# An Antibody at the Edge of a Sheet

How does an antibody hold a surface that is part grease, part acid and part exposed backbone? At this site, a beta strand lies beside a helix, and every polar group we bury needs a partner to replace the water it loses.

Our target is a DUF503 domain-containing protein from Calditerrivibrio nitroreducens: MLIGSLLLKMNIPAARTLKDKRSVINSLKAKLRNKFNVSVAEVGDKDFWQSAEIAIVVVGDESALIDSQLQEVIKFVENTRDAFIVDIQQEIF

We start from this antibody Fv: VH: EVQLVESGGGLVQPGGSLRLSCAASGFTFSSYSVHWVRQAPGKGLEWVASITLNNGSTSYADSVKGRFTISADTSKNTAYLQMNSLRAEDTAVYYCARKFKGSVLRRFAYWGQGTLVTVSS VL: DIQMTQSPSSLSASVGDRVTITCRASQSINNYLAWYQQKPGKAPKLLIYSAINLQSGVPSRFSGSRSGTDFTLTISSLQPEDFATYYCQQDIYYTSEPVTFGQGTKVEIK

Antibody residues are marked VH or VL and numbered sequentially along each chain. All the structures and outcomes here are a model's predictions, with no laboratory measurement behind them.

At the outset, VH CDR3 lies along the target's Asp87 and Ile88, while VL covers its Phe84, Val86 and neighboring helix. Each design is built on the best so far, the incumbent, and compared with it.

## The VL loops and the VH CDR3 tip

We begin by changing VL isoleucine 52, which rests against the target's Phe84, to serine. Predicted affinity is essentially unchanged, and the incumbent stays. Serine makes no lasting contact, so that hydrophobic touch seems to contribute little.

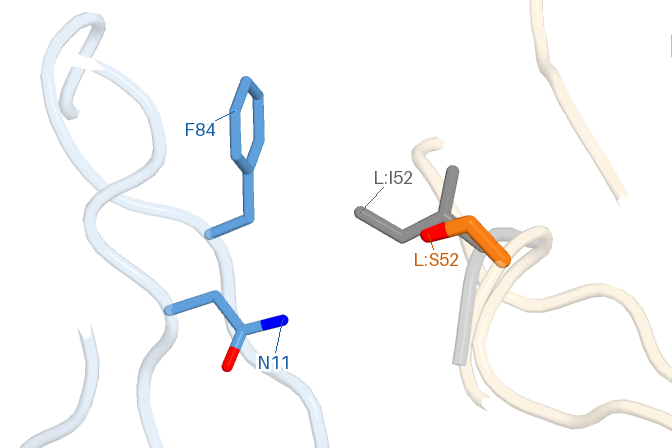
VL isoleucine 52 to serine near the target's Asn11 and Phe84, with the old side chain gray, the new one orange and target residues blue. Each close-up shows one of several predicted models, with close polar atoms joined by dashes; the discussion ignores those that don't recur across predictions.

Next come three mutations together: VH glycine 102 to histidine, VH leucine 105 to alanine and VL asparagine 30 to histidine. The glycine grazes the target's Ile88, Gln89 and Gln90, the leucine packs against its Asp87 and Ile88, and the asparagine brushes its Glu78. Predicted affinity is far lower, and the model cannot place the antibody reliably. Crowding or lost packing could be responsible, but we cannot single out one mutation.

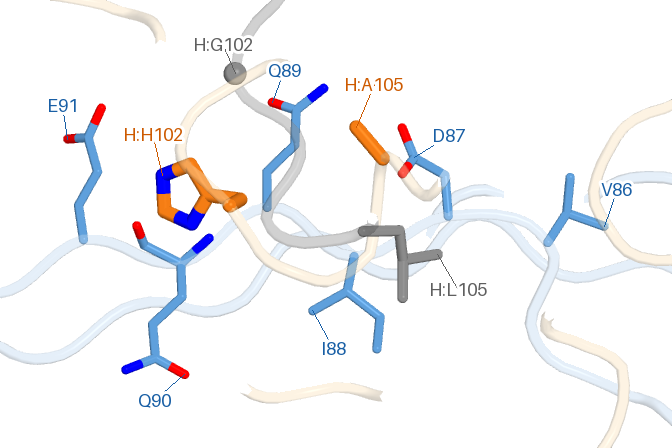
VH glycine 102 to histidine and leucine 105 to alanine, overlaid on the earlier pose beside target residues Val86 through Glu91.

VL Asn31 also lies against the target's Phe84. With asparagine 31 to leucine, predicted affinity is lower. Leucine still meets the ring, but VH Leu105 loses its packing on the target's Ile88, so the change may disturb the wider fit.

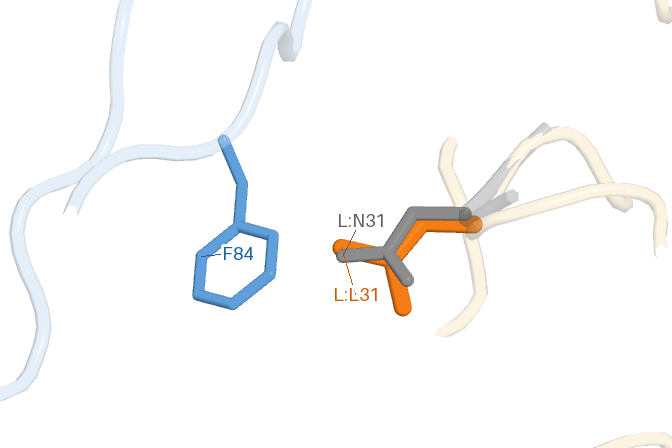
VL asparagine 31 to leucine beside the target's Phe84.

Its neighbor, VL Tyr32, both packs against the target's Glu78 and hydrogen bonds to it. Mutating tyrosine 32 to alanine gives a far lower predicted affinity, with no dependable pose. A methyl group supplies neither the ring's surface nor its hydroxyl, which probably leaves the helix poorly held.

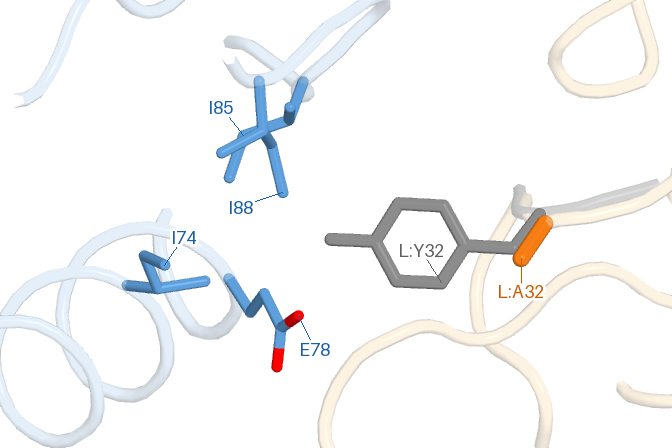
VL tyrosine 32 to alanine, overlaid on the earlier pose near the target's Ile74, Glu78, Ile85 and Ile88.

## Along VH CDR3

Now we take VH glycine 102 to serine alone, where the loop skims the target's Ile88 through Gln90. Predicted affinity is much lower. Serine finds a hydrogen bond to the target's Glu91, but the pose shifts and VH Leu105 comes off the target's Asp87. The loop may need glycine's small size or backbone freedom.

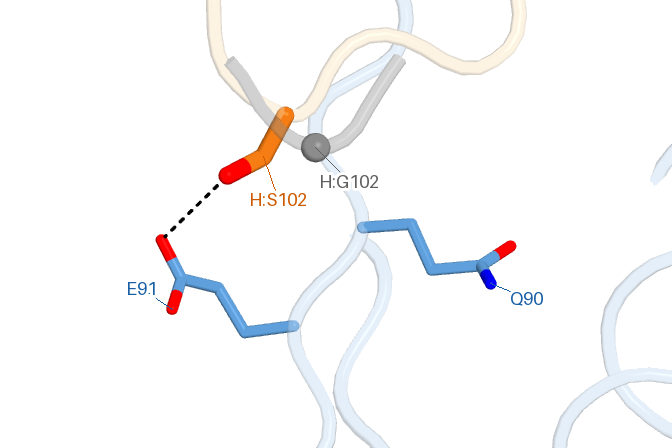
VH glycine 102 to serine near the target's Gln90 and Glu91, with the old binder overlaid on the new pose.

VH Phe100 has no persistent contact with the target. What happens with phenylalanine 100 to proline? Predicted affinity comes out lower. Proline makes no contact either, yet VH Leu105 loses its packing on the target's Ile88. Proline restricts the backbone and may reshape the loop from a distance.

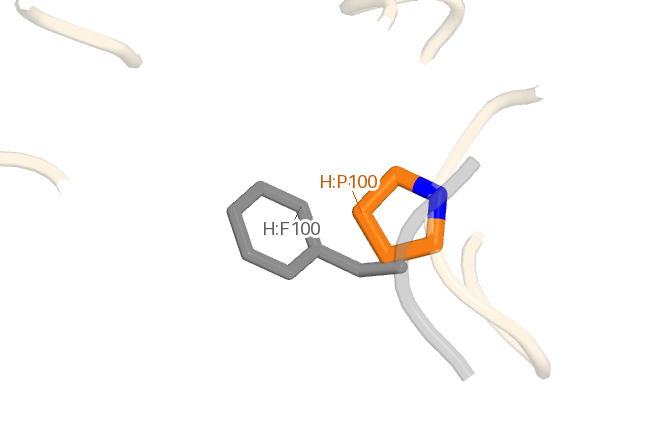
VH phenylalanine 100 to proline, with no target residue close enough to draw.

Farther along, we change VH serine 103, which hydrogen bonds to the target's Asp87, to leucine. Predicted affinity is far lower, and no convincing complex emerges. The likely trouble is a bulky hydrocarbon facing a carboxylate it cannot hydrogen bond to.

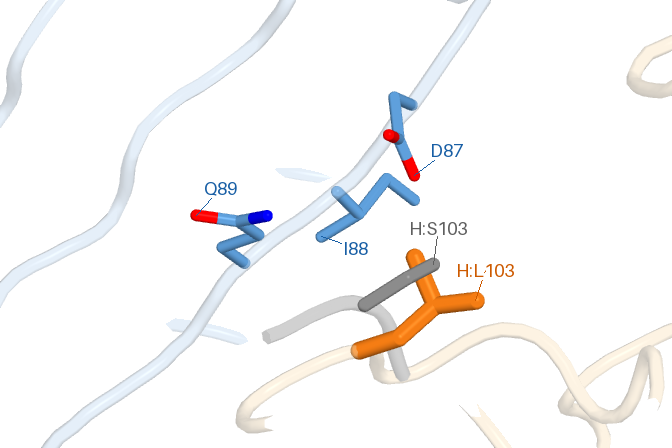
VH serine 103 to leucine beside the target's Asp87, Ile88 and Gln89.

## Across the sheet and along its edge

VL Asn53 only just reaches the target's Asn11 and Val86. With asparagine 53 to tryptophan, predicted affinity is higher, and this design becomes the incumbent. Tryptophan packs against the target's Lys9, Asn11 and Val86. Its broad ring plausibly covers sheet surface that asparagine leaves open, including the hydrocarbon stretch of the lysine.

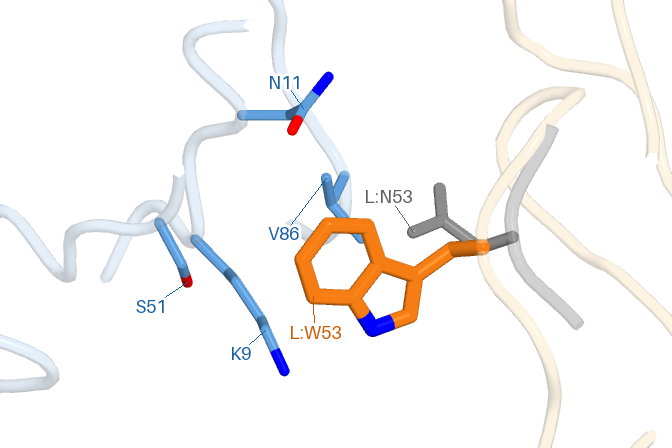
VL asparagine 53 to tryptophan near the target's Lys9, Asn11, Ser51 and Val86.

Back where VH passes lightly over the target's Ile88 through Gln90, we try glycine 102 to alanine. The design has a much lower predicted affinity and no trustworthy pose. Like serine, alanine adds a beta carbon, which suggests that the space or the backbone angles here suit only glycine.

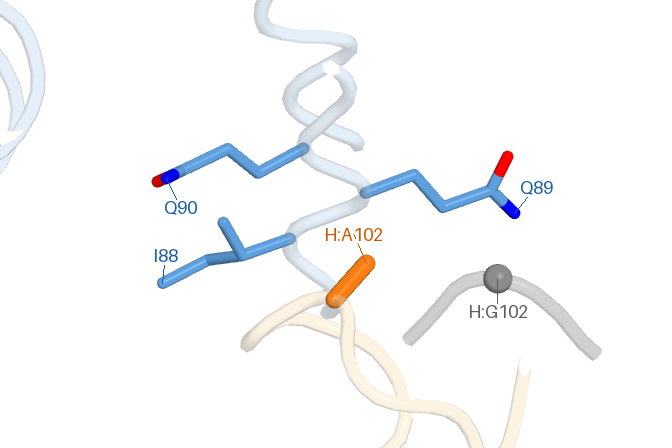
VH glycine 102 to alanine, overlaid on the earlier pose beside the target's Ile88, Gln89 and Gln90.

The next design combines VH valine 104 to asparagine, VH arginine 107 to leucine and VL tryptophan 53 to phenylalanine. The valine packs on the target's Ile88, and their backbones hydrogen bond. The arginine forms a salt bridge with the target's Asp87 and bonds to its Val86 backbone, while the tryptophan covers its Lys9, Asn11 and Val86. Predicted affinity is far lower, and the placement becomes uncertain. Hydrophobic packing, charge pairing and ring size all change at once, so their effects cannot be separated.

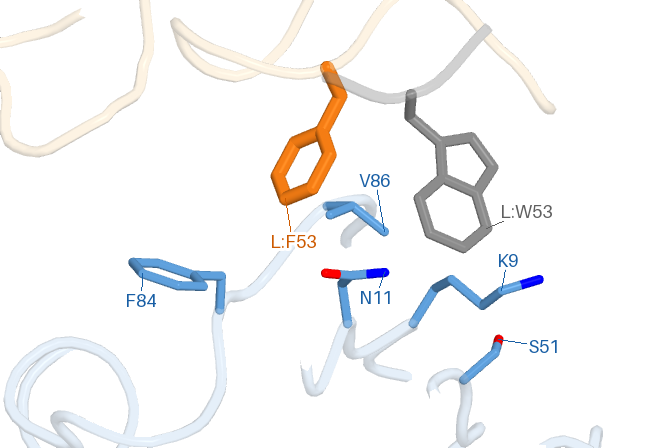
VL tryptophan 53 to phenylalanine near the target's Lys9, Asn11, Ser51, Phe84 and Val86.

Now consider VH valine 104 to isoleucine alone, at that same pairing with the target's Ile88. This time predicted affinity is higher, and we carry the mutation forward. Both the backbone bond and the packing persist. The contacts show no new partner, but isoleucine keeps the beta branching that suits a strand, and its extra carbon may fill the space more snugly.

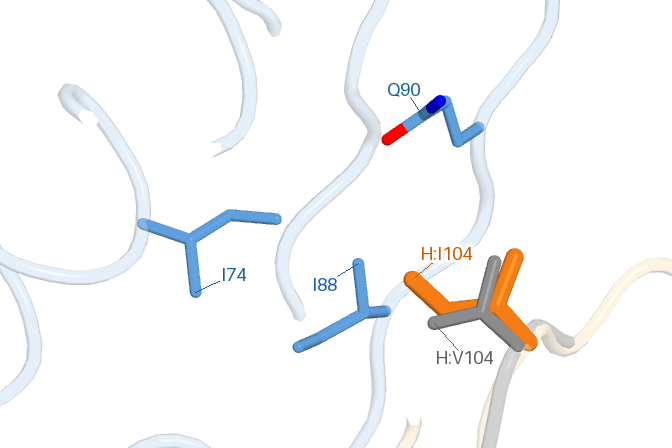
VH valine 104 to isoleucine near the target's Ile74, Ile88 and Gln90.

## Around the rim

We next combine VH lysine 99 to glutamine, VL isoleucine 52 to asparagine and VL aspartate 91 to alanine. The lysine and aspartate have no stable target contacts, and the isoleucine now only brushes the target's Asn11. Predicted affinity is higher, so all three mutations enter the incumbent. Their contacts remain much the same and do not explain the gain. Removing two charges may help the loops settle, but no mutation can take individual credit.

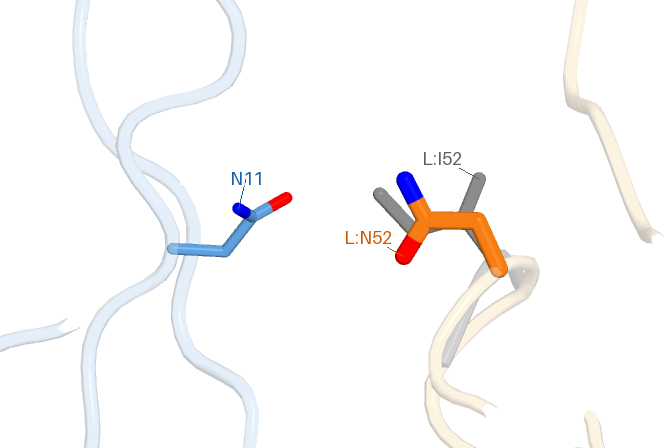
VL isoleucine 52 to asparagine beside the target's Asn11.

At the patch formed by the target's Lys9, Asn11 and Val86, we mutate VL tryptophan 53 to lysine. Predicted affinity is far lower, with no reliable docking. Losing the ring is probably only part of the reason, since the original asparagine supports a pose. A positive charge beside the target's Lys9 may add repulsion.

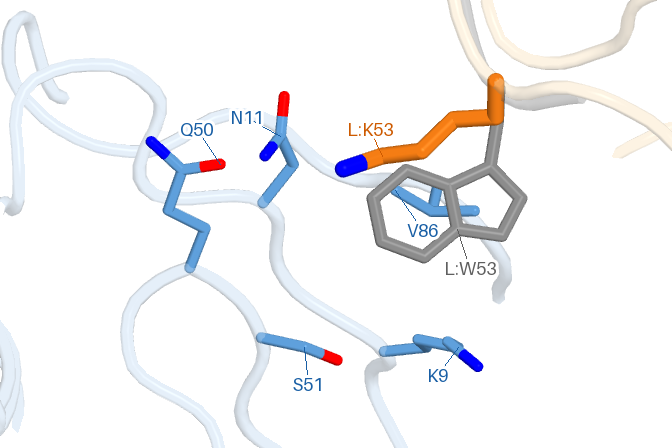
VL tryptophan 53 to lysine, overlaid on the earlier pose near the target's Lys9, Asn11, Gln50, Ser51 and Val86.

## Facing the acidic residues

VL Tyr32 still hydrogen bonds to the target's Glu78, and now packs on both its Glu78 and Ile85. Changing tyrosine 32 to glutamate leaves predicted affinity much lower and the pose unresolved. As with alanine, the ring and hydroxyl are gone, and placing one carboxylate beside another likely compounds the loss.

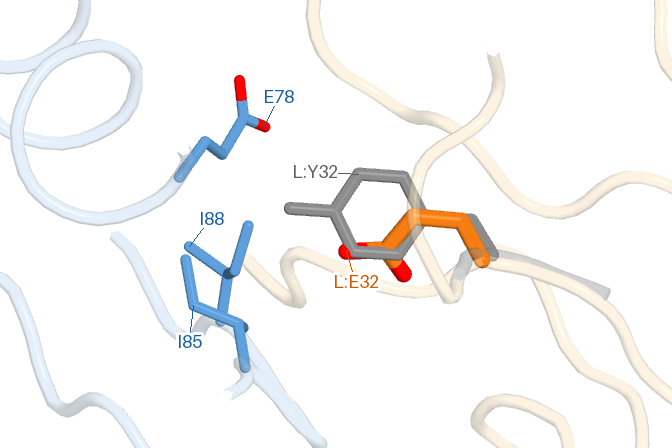
VL tyrosine 32 to glutamate, overlaid on the earlier pose near the target's Glu78, Ile85 and Ile88.

Then there is VH serine 103 to threonine, at the hydrogen bond to the target's Asp87. Predicted affinity is lower, so the incumbent keeps serine. Threonine retains that bond and adds one to the target's Ile88 backbone, so the contacts do not account for the result. Taken with leucine, it suggests that extra bulk fits poorly here.

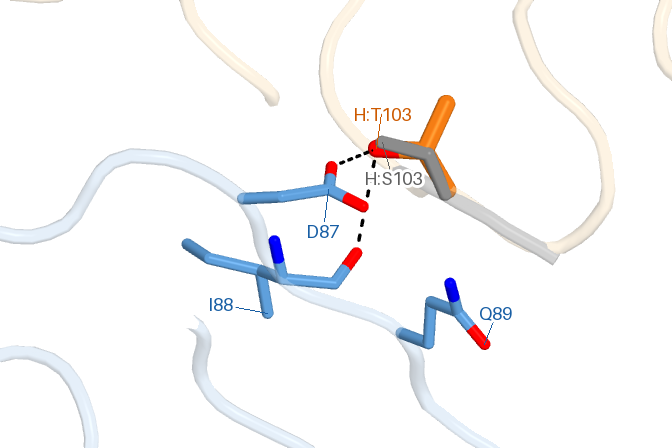
VH serine 103 to threonine beside the target's Asp87, Ile88 and Gln89.

## The whole interface

The best design carries VH Gln99 and Ile104 with VL Asn52, Trp53 and Ala91. Its modelled interface is confident, and its predicted affinity is far higher than that of the starting antibody.

Its sequence is: VH: EVQLVESGGGLVQPGGSLRLSCAASGFTFSSYSVHWVRQAPGKGLEWVASITLNNGSTSYADSVKGRFTISADTSKNTAYLQMNSLRAEDTAVYYCARQFKGSILRRFAYWGQGTLVTVSS VL: DIQMTQSPSSLSASVGDRVTITCRASQSINNYLAWYQQKPGKAPKLLIYSANWLQSGVPSRFSGSRSGTDFTLTISSLQPEDFATYYCQQAIYYTSEPVTFGQGTKVEIK

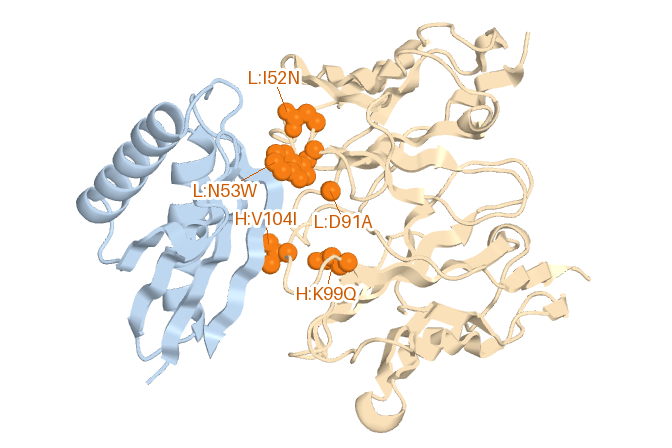
The final complex, with the target pale blue, the binder pale orange and side chains that differ from the start as orange spheres.

So what does this target want? Along its strand, the predictions favor a beta-branched hydrophobe, VH Ile104, paired with its Ile88, and VH Leu105 packed alongside. Its Asp87 takes a small hydroxyl from VH Ser103 and a positive charge from VH Arg107, although the arginine and leucine are never tested alone.

Across the sheet, they favor the broad ring of VL Trp53 over the target's Lys9, Asn11 and Val86. VL Tyr49 and Ser50 also meet that valine, and VL Asn31 now hydrogen bonds to the target's Ile85 backbone. At the helix, VL Tyr32 and Tyr93 supply rings for packing and hydroxyls for the target's Glu78.

The predictions argue against replacing VH Gly102, enlarging VH Ser103, or putting proline at VH 100 or leucine at VL 31. They also disfavor stripping away the VL Tyr32 ring and setting like charges beside the target's Lys9 or Glu78. An added hydrogen bond is no guarantee of higher predicted affinity, because the loop carrying it must still fit.